How changes to an antibody played out against ribosomal protein uL22

The target here is the large ribosomal subunit protein uL22 from Bacteria division TA06, and the binder is an antibody Fv, one heavy and one light variable domain. The structures were modelled, and every verdict on binding is a prediction based on how the modelled interface scored; nothing was measured.

Target uL22: MEARAVSRFVRVSPRKARAVVDLIRGKDVSEALTVLKFLRRRAGKFVEKVVKSAASNAIDIAGKNKLDMDRLYIKEARVDEGARMKRFRPRAYGRASMIRHRTSHITVVVEEKKA

Starting design, heavy then light: VH: EVQLVESGAEVKKPGASVKVSCKASGYTDTTYLIHWVRQAPGQRLEWMGWILFNDGSTKYSQKFQDRVTITRDTSASTAYMELSSLRSEDTAIYYCARMDGFDEDNIGQYGDTGLEYWGQGTLVTVSS VL: QSALTQPASVSGSPGQSITISCTGTSSDVGRLEYVSWFQQHPGKAPKLMLYDVSKRASGVSSRFSGSKSGNTASLTISGLQAEDEADYYCSSRGKNLREVFGGGTKLTVL

Co-folded model of the target and the binder:
């Protein structure tokens, strides 16, 4: 039994997000959440949300009280590049500058451990 | 610079409890773990558990999980380790050690962080 | 059950290089991940020398280097000095950010 979650257009660079997902790939969901809490930057928070969503989806599919979160591990975790967002920030005296924001699509798949 | 100062030495009888404190000074507004590690005379270092200072969550060694409780007081920047049902073999020096959380910007360059900051150790003697 | 094995003692003369090994097991507990090395002088707290296998902690001499091959990590001290005489511990990171310590190695400088 497996479930997935995807968060699209997350405002974190793919490089930063990949470093985080590489850290948690293959871990039990509970351990992954512990490690993600130890990160000092927001990329960990974005990935943590996707892991929680994937685990919740698995519990919903299995039905109430049928699946313990401790039985889940991270089968797949990947980051795809999202659209780059270009914005102009107004400056004094009519000047503007271009700011480029990279985005990411974060995918997490959780799976029930074999007995 | 971060410094960890532990409470003073303690003498306890079997069956009692001991609570050792570990006060952090210096820059303390980052994400970090406080680990507790003990060392009996002439013996190896033995990990007891940790607390994530930010949210108070803990993990314990399986050997100690029934007798150890690790807590913290964020306003005092202090972690505590309480060991109950003391036995003579619990005679040891108890260290706290701090491991700072890592930044995702550093993961690919430096990997994980280490147990960089250690308290001076607290001798707990358990005798009749 | 000890997950990390170190030799009980090693010795060397001033100016020599010595190597201390730290061998894990193939079990989940004994995997050598994020290996650290600590120096401990008598009556003192452990001092972090290396972390993540080969990265030197702040202020640690380049005479201290680390490596890992397979399931064995190594601490090498070049240009051995009298003050290097101490106990040395390896550690690895286990599940849920636990630490697993080796049994320690007494280094004697002759």
């Amino acid at each position: 039994m497996e479930a997935r979650a995807v968060s699209r257009f997350v405002r974190v660079s793919p490089r930063k997000a990949r470093a985080v997902v590489d850290l948690i790939r293959g871990k039990d969901v509970s351990e992954a959440l512990t490690v993600l809490k130890f990160l000092r930057r927001r990329a960990g928070k974005f990935v943590e949300k996707v892991v929680k969503s994937a685990a919740s989806n698995a519990i919903d599919i299995a039905g109430k009280n049928k699946l313990d979160m401790d039985r889940l591990y991270i089968k797949e975790a990947r980051v795809d590049e999202g659209a780059r967002m270009k914005r102009f920030r107004p400056r004094a005296y009519g000047r503007a500058s271009m700011i480029r924001h990279r985005t990411s699509h974060i995918t997490v798949v959780v799976e029930e451990k074999k007995a | 610079e971060v410094q960890l100062v532990e409470s003073g030495a303690e003498v306890k009888k079997p069956g009692a409890s001991v609570k050792v404190s570990c006060k952090a000074s210096g820059y303390t507004d980052t994400t970090y773990l406080i680990h507790w590690v003990r060392q009996a005379p002439g013996q190896r270092l033995e990990w007891m558990g940790w607390i994530l200072f930010n949210d108070g969550s803990t993990k314990y060694s399986q050997k100690f999980q029934d007798r150890v409780t690790i807590t913290r007081d964020t306003s005092a920047s202090t972690a505590y380790m309480e060991l109950s049902s003391l036995r003579s073999e619990d005679t040891a020096i108890y260290y706290c050690a701090r491991m700072d959380g890592f930044d995702e910007d550093n993961i690919g360059q430096y990997g994980d962080t280490g147990l960089e900051y250690w308290g001076q150790g607290t001798l707990v003697t358990v005798s009749s | 059950q000890s997950a990390l094995t170190q030799p009980a003692s090693v010795s060397g003369s001033p100016g020599q290089s010595i190597t201390i090994s730290c061998t894990g097991t193939s079990s989940d507990v004994g995997r050598l991940e994020y290996v650290s090395w600590f120096q401990q002088h008598p009556g003192k707290a452990p001092k972090l020398m290396l972390y993540d296998v080969s990265k030197r902690a702040s202020g640690v001499s380049s005479r201290f280097s680390g490596s890992k091959s397979g399931n064995t990590a190594s601490l090498t001290i070049s240009g051995l000095q009298a003050e290097d005489e101490a106990d040395y511990y390896c550690s690895s990171r286990g599940k849920n950010l636990r630490e697993v310590f080796g049994g320690g190695t007494k280094l004697t400088v002759l």

Residue numbers simply count along each chain, so they won't match the usual antibody schemes.

The starting design sat on a surface made of target helices and the loop around Leu39 to Arg41. That surface mixes greasy patches, Phe38 above all, with a lot of positive charge: Lys16, Lys37, Arg40 and Arg41. Heavy CDR3 did most of the work. Phe102 packed against Leu23, Phe38 and Leu39, while Asp103 and Asp105 formed salt bridges with Arg41 and Lys16. From heavy CDR2, Leu52 and Asp55 met Lys37. Light CDR3 covered the far side, with Lys95 and Asn96 at Glu31 and Leu97 on Phe38.

Each mutant below was built on the current lead, meaning the best design up to that point, and compared with it.

1. Light Gly94 to Leu and light Asn96 to Gly, made together. For binding to the target, this pair was predicted to be harmful, so the start stayed the lead. Both positions are in light CDR3. Asn96 had packed on target Glu31 and hydrogen-bonded to it through its own backbone; Gly96 kept only slight contact with Glu31 and Thr34. Residue 94 had no steady contact before or after. The lost grip on Glu31 probably mattered, though the two changes weren't separated.

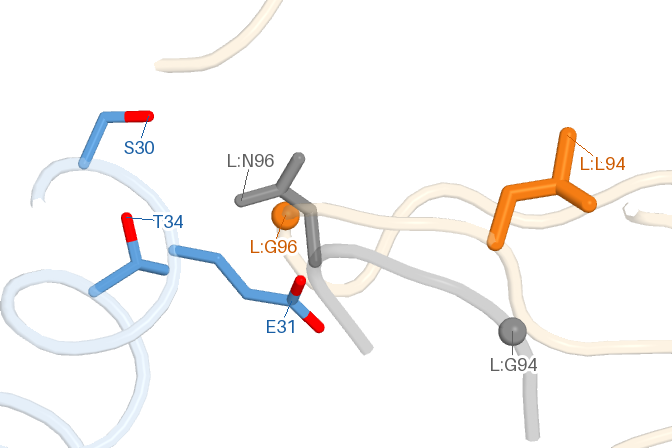
Light Asn96 to Gly and Gly94 to Leu, with target Ser30, Glu31 and Thr34; old side chains are gray, new ones orange and target residues blue. In every panel, a dashed line is a polar contact in that particular model; some don't hold up in repeat predictions, and the text doesn't count them.

2. Heavy Thr31 to Asp and heavy Phe102 to Tyr, made together. The mutant was scored against the current lead, and its predicted binding was judged far worse, so it was dropped. Thr31, in CDR1, had packed on target Phe38 and Arg40, and Phe102 sat in the greasy patch of Leu23, Phe38 and Leu39. The model gave no trustworthy placement for the mutant, so its new contacts are unknown. One possible reason is that both changes added polarity beside Phe38.

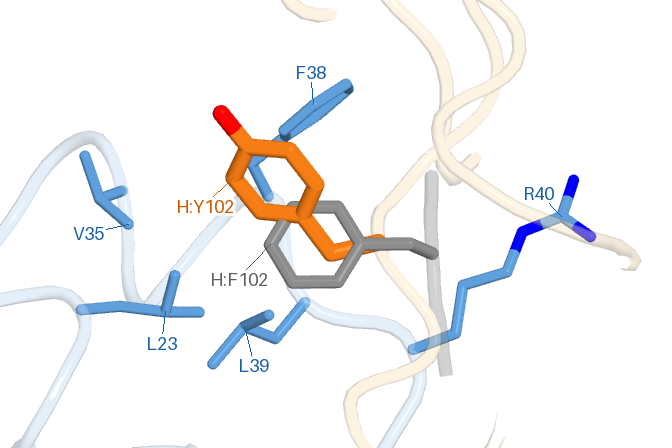
Heavy Phe102 to Tyr, shown with target Leu23, Val35, Phe38, Leu39 and Arg40.

3. Heavy Met99 to Thr and light Leu97 to Val, made together. With both swapped in, the binder was predicted to end up much weaker, and the lead didn't change. Met99 and Leu97, one from each chain's CDR3, had both packed on target Phe38. Again the mutant's pose couldn't be trusted. Both replacements are smaller, so less greasy cover over Phe38 is a fair guess, but the result can't say which change did the damage.

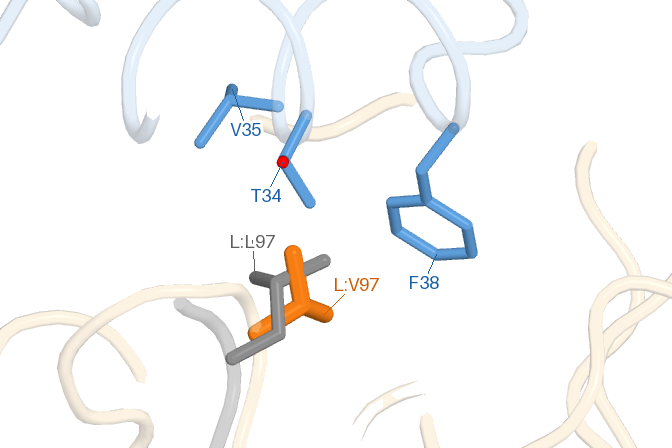
Light Leu97 to Val, shown with target Thr34, Val35 and Phe38.

4. Heavy Thr31 to Ile. For binding to the target, this change was predicted to be beneficial, and it became the current lead. Ile31 packed on the same two target residues as Thr31 had, Phe38 and Arg40, but with a greasier side chain, which likely suits Phe38 better. Heavy CDR3 shifted its contacts too: Asp103 now formed a salt bridge with Arg40, and Glu104 swapped a hydrogen bond to the backbone of Ala43 for one to the backbone of Arg40.

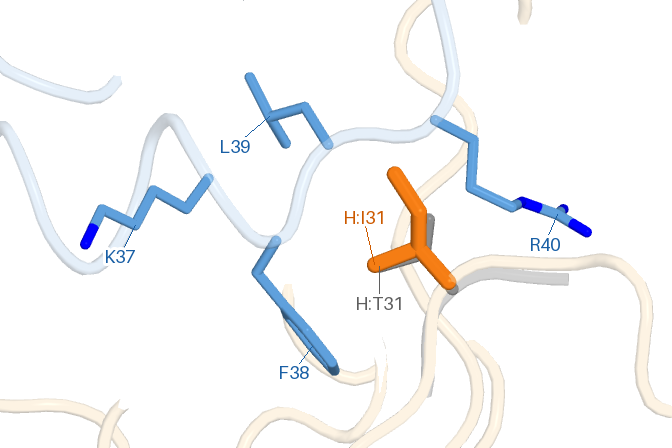
Heavy Thr31 to Ile, shown with target Lys37, Phe38, Leu39 and Arg40.

5. Heavy Ser57 to Ile. The mutant was scored against the current lead, and its predicted binding was judged about equal, so the change wasn't kept. Ser57, at the edge of CDR2, had only grazed target Lys37, whereas Ile57 packed on it. That extra contact seemingly bought little, perhaps because a greasy side chain gives nothing to lysine's charge.

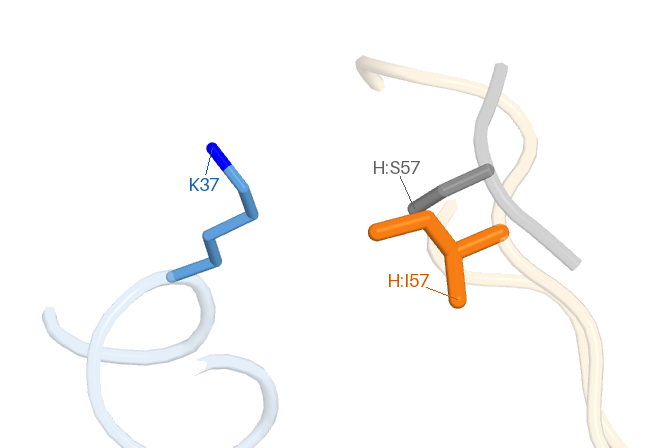
Heavy Ser57 to Ile, shown with target Lys37.

6. Heavy Thr30 to Ile and heavy Leu52 to Ile, made together. With both swapped in, the binder was predicted to end up much weaker, and the mutant was discarded. On paper the contacts looked fine: Ile30 gained packing on target Arg40, and Ile52 still packed on Lys37 as Leu52 had. The one recorded loss was the hydrogen bond from Glu104 to the backbone of Arg40. That hardly accounts for so large a drop, and the two changes can't be told apart.

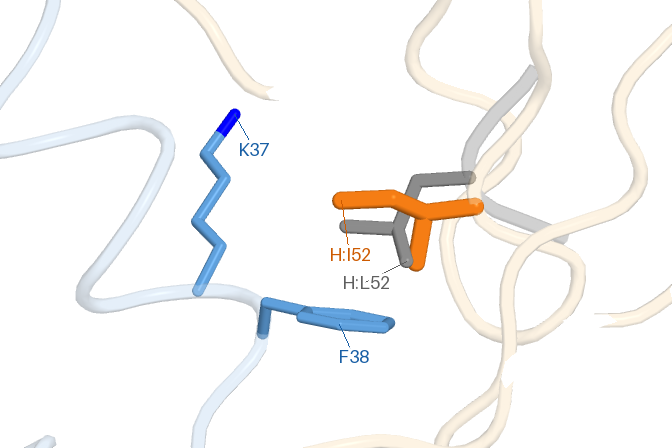
Heavy Leu52 to Ile, shown with target Lys37 and Phe38.

7. Heavy Asp103 to Glu. For binding to the target, this change was predicted to be harmful, so the lead stood. Asp103, in CDR3, had formed salt bridges with both target Arg40 and Arg41; Glu103 kept only the one with Arg40. Next door, Glu104 lost its hydrogen bonds to the backbones of Arg40 and Arg41, while Tyr110 picked up some packing. The charge was unchanged, so the longer side chain probably fitted this spot less well.

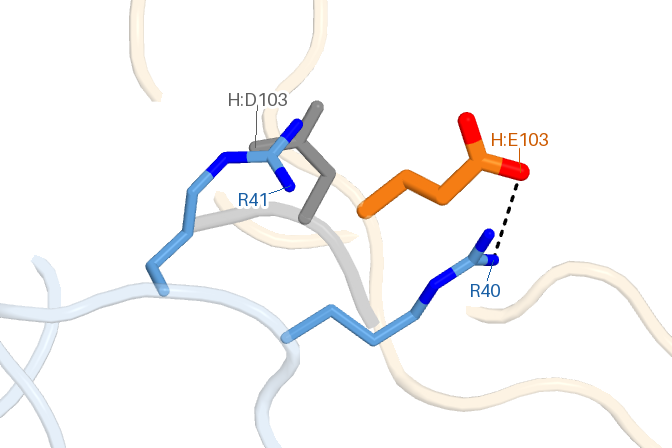
Heavy Asp103 to Glu, shown with target Arg40 and Arg41.

8. Heavy Asp105 to Phe. The mutant was scored against the current lead, and its predicted binding was judged worse, so Asp105 stayed. This CDR3 aspartate had formed salt bridges with target Lys16 and Arg41. Phe105 merely brushed Arg41, and the salt bridge between Asp103 and Arg40 went as well. Giving up a negative charge between two positive residues is the likely reason.

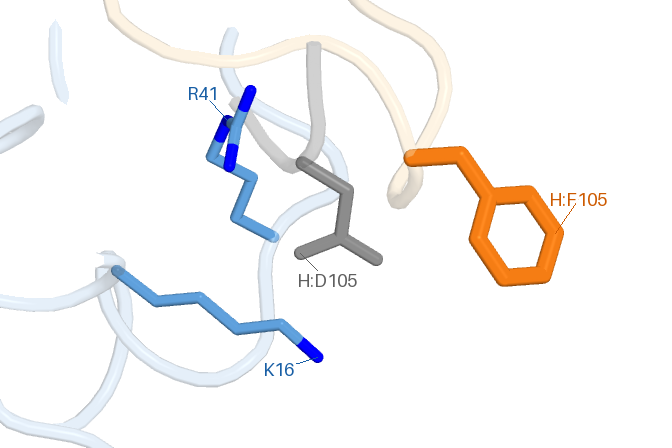
Heavy Asp105 to Phe, shown with target Lys16 and Arg41.

9. Heavy Ile31 to Val and light Asn96 to Tyr, made together. With both swapped in, the binder was predicted to end up stronger, and this mutant became the current lead. Val31 packed on target Phe38 and Arg40 just as Ile31 had. Tyr96 kept the backbone hydrogen bond to Glu31 and the packing there, and added packing and a hydrogen bond to Ser30. The new contacts point to the tyrosine, but no mutant tested either change alone.

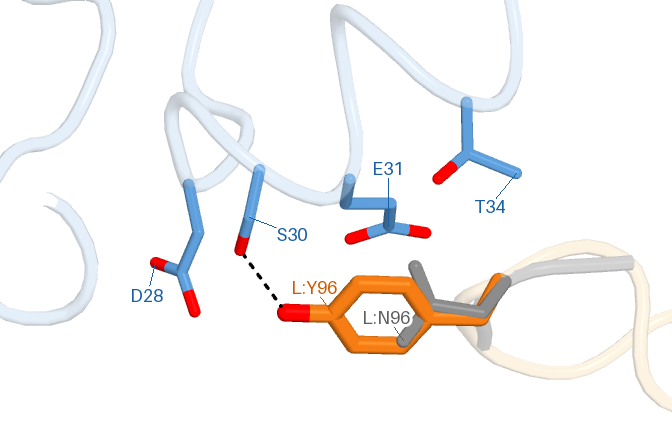
Light Asn96 to Tyr, shown with target Asp28, Ser30, Glu31 and Thr34.

10. Heavy Phe102 to Met. For binding to the target, this change was predicted to be beneficial, and it was carried forward into a new lead. Met102 kept everything Phe102 had been doing: backbone hydrogen bonds with target Phe38 and Arg40, and packing on Phe38 and Leu39. The only recorded gain was light Leu97 packing on Thr34. Methionine's flexible, greasy side chain may simply settle better here, but the contacts don't really prove it.

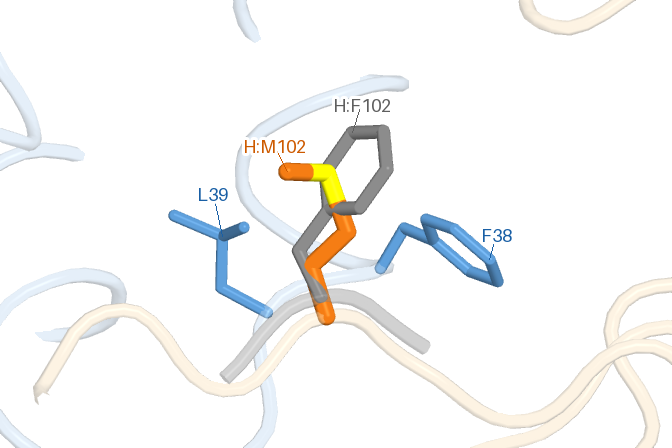
Heavy Phe102 to Met, shown with target Phe38 and Leu39.

11. Heavy Gly101 to Tyr. The mutant was scored against the current lead, and its predicted binding was judged far worse, so the glycine stayed. Gly101 had only light contact with target Phe38 and Arg40. Tyr101 did pack on Arg40, yet Asp103 lost its salt bridge with Arg40 and its packing on Arg41, and Glu104 came off Val20. A bulky side chain probably disturbed its neighbours in the loop.

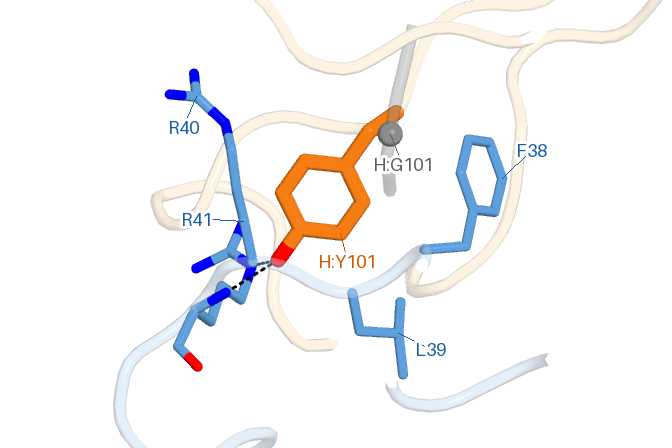
Heavy Gly101 to Tyr, shown with target Phe38, Leu39, Arg40 and Arg41.

12. Heavy Met102 to Phe and light Tyr96 to Leu, made together. With both swapped in, the binder was predicted to end up much weaker, and the lead was kept. Phe102 regained packing on target Leu23 but lost the backbone hydrogen bond with Phe38. Leu96 lost the hydrogen bonds to Ser30 and Glu31, keeping only packing. Asp103 also dropped its salt bridge with Arg40. Lost polar contacts are a reasonable explanation, shared between two changes.

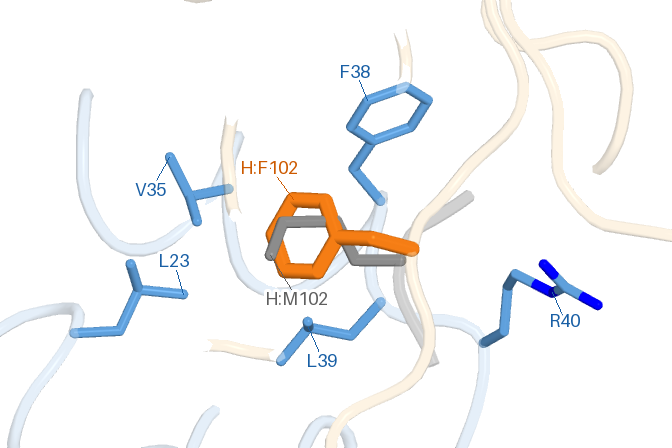
Heavy Met102 to Phe, shown with target Leu23, Val35, Phe38, Leu39 and Arg40.

13. Light Arg93 to Lys and light Tyr96 to Leu, made together. For binding to the target, this pair was predicted to be harmful, so neither change was kept. Arg93 had only skimmed target Phe38, and Lys93 touched nothing steadily. Leu96 held on to Glu31 but lost both contacts with Ser30, which a greasy side chain can't hydrogen-bond. That loss probably outweighed a new salt bridge between heavy Asp105 and Arg41.

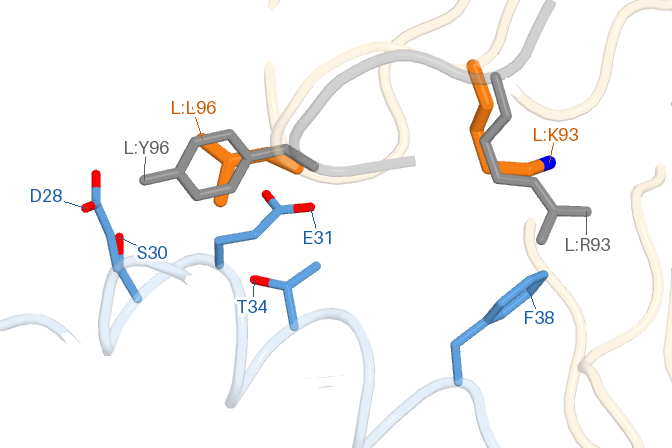
Light Tyr96 to Leu and Arg93 to Lys, with target Asp28, Ser30, Glu31, Thr34 and Phe38.

14. Heavy Gly101 to Val. The mutant was scored against the current lead, and its predicted binding was judged far worse, so it went no further. No dependable pose came out, so what Val101 would touch is unknown. Valine is much smaller than tyrosine, which suggests that this spot has little tolerance for any side chain.

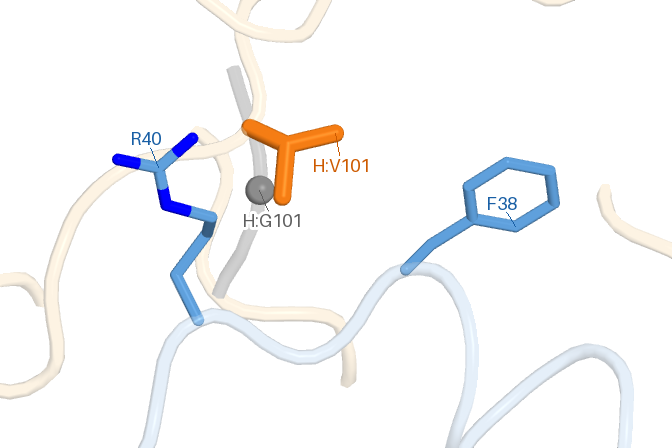
Heavy Gly101 to Val, shown with target Phe38 and Arg40.

15. Light Arg93 to Leu and light Tyr96 to Thr, made together. With both swapped in, the binder was predicted to end up much weaker, and the lead held. The mutant's placement was unreliable, so only the old contacts can be discussed: Tyr96 on target Ser30 and Glu31, and Arg93 just grazing Phe38. Threonine is polar but small and lacks the aromatic ring, which may be why it couldn't stand in for tyrosine.

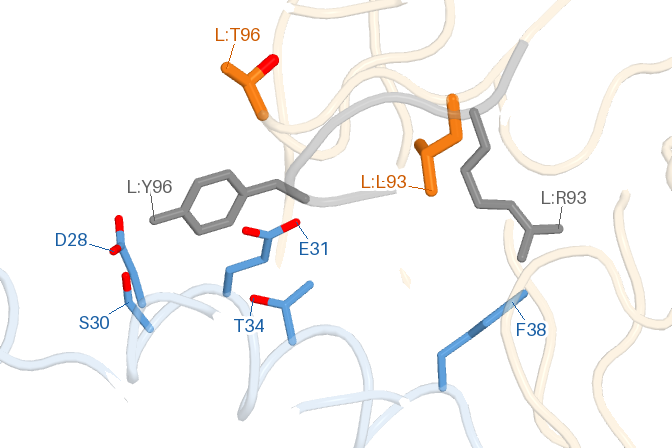
Light Tyr96 to Thr and Arg93 to Leu, laid onto the earlier design's pose, with target Asp28, Ser30, Glu31, Thr34 and Phe38.

The best design overall was therefore the mutant from paragraph 10, carrying heavy Val31, heavy Met102 and light Tyr96. It was predicted to bind far better than the start, with a confidently modelled interface.

Final design, heavy then light: VH: EVQLVESGAEVKKPGASVKVSCKASGYTDTVYLIHWVRQAPGQRLEWMGWILFNDGSTKYSQKFQDRVTITRDTSASTAYMELSSLRSEDTAIYYCARMDGMDEDNIGQYGDTGLEYWGQGTLVTVSS VL: QSALTQPASVSGSPGQSITISCTGTSSDVGRLEYVSWFQQHPGKAPKLMLYDVSKRASGVSSRFSGSKSGNTASLTISGLQAEDEADYYCSSRGKYLREVFGGGTKLTVL

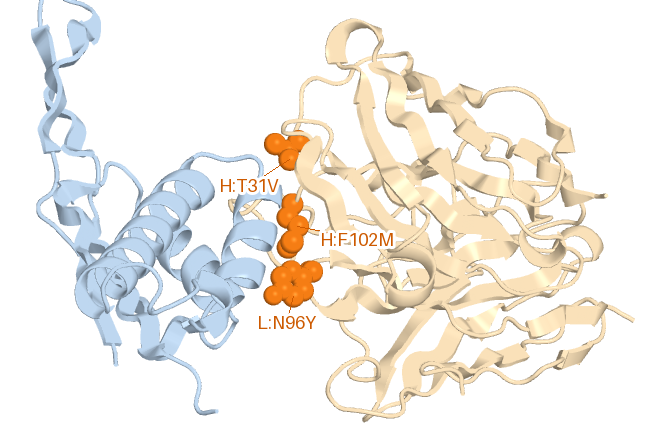
The whole final complex, target in pale blue and binder in pale orange, with the side chains that differ from the start as orange spheres.

So what does this target want? The predictions favor greasy side chains around target Phe38. At heavy 31, Ile beat Thr on its own, and Val was in the final design; Asp came with a large loss, though paired with another change. At heavy 102, Met beat Phe on its own. Heavy Met99 and light Leu97 look worth keeping, since trimming both together went badly.

The positive patch favors short acids: aspartate at heavy 103 and 105, near Arg40, Arg41 and Lys16. Heavy 101 should stay glycine, as both replacements failed badly alone. At light 96, tyrosine looks best for reaching Ser30 and Glu31; Gly, Leu and Thr all came with losses, but always beside another change. Leave heavy Thr30 and Leu52 alone unless you can test them separately. Heavy 57 seems tolerant, so there's little to win there.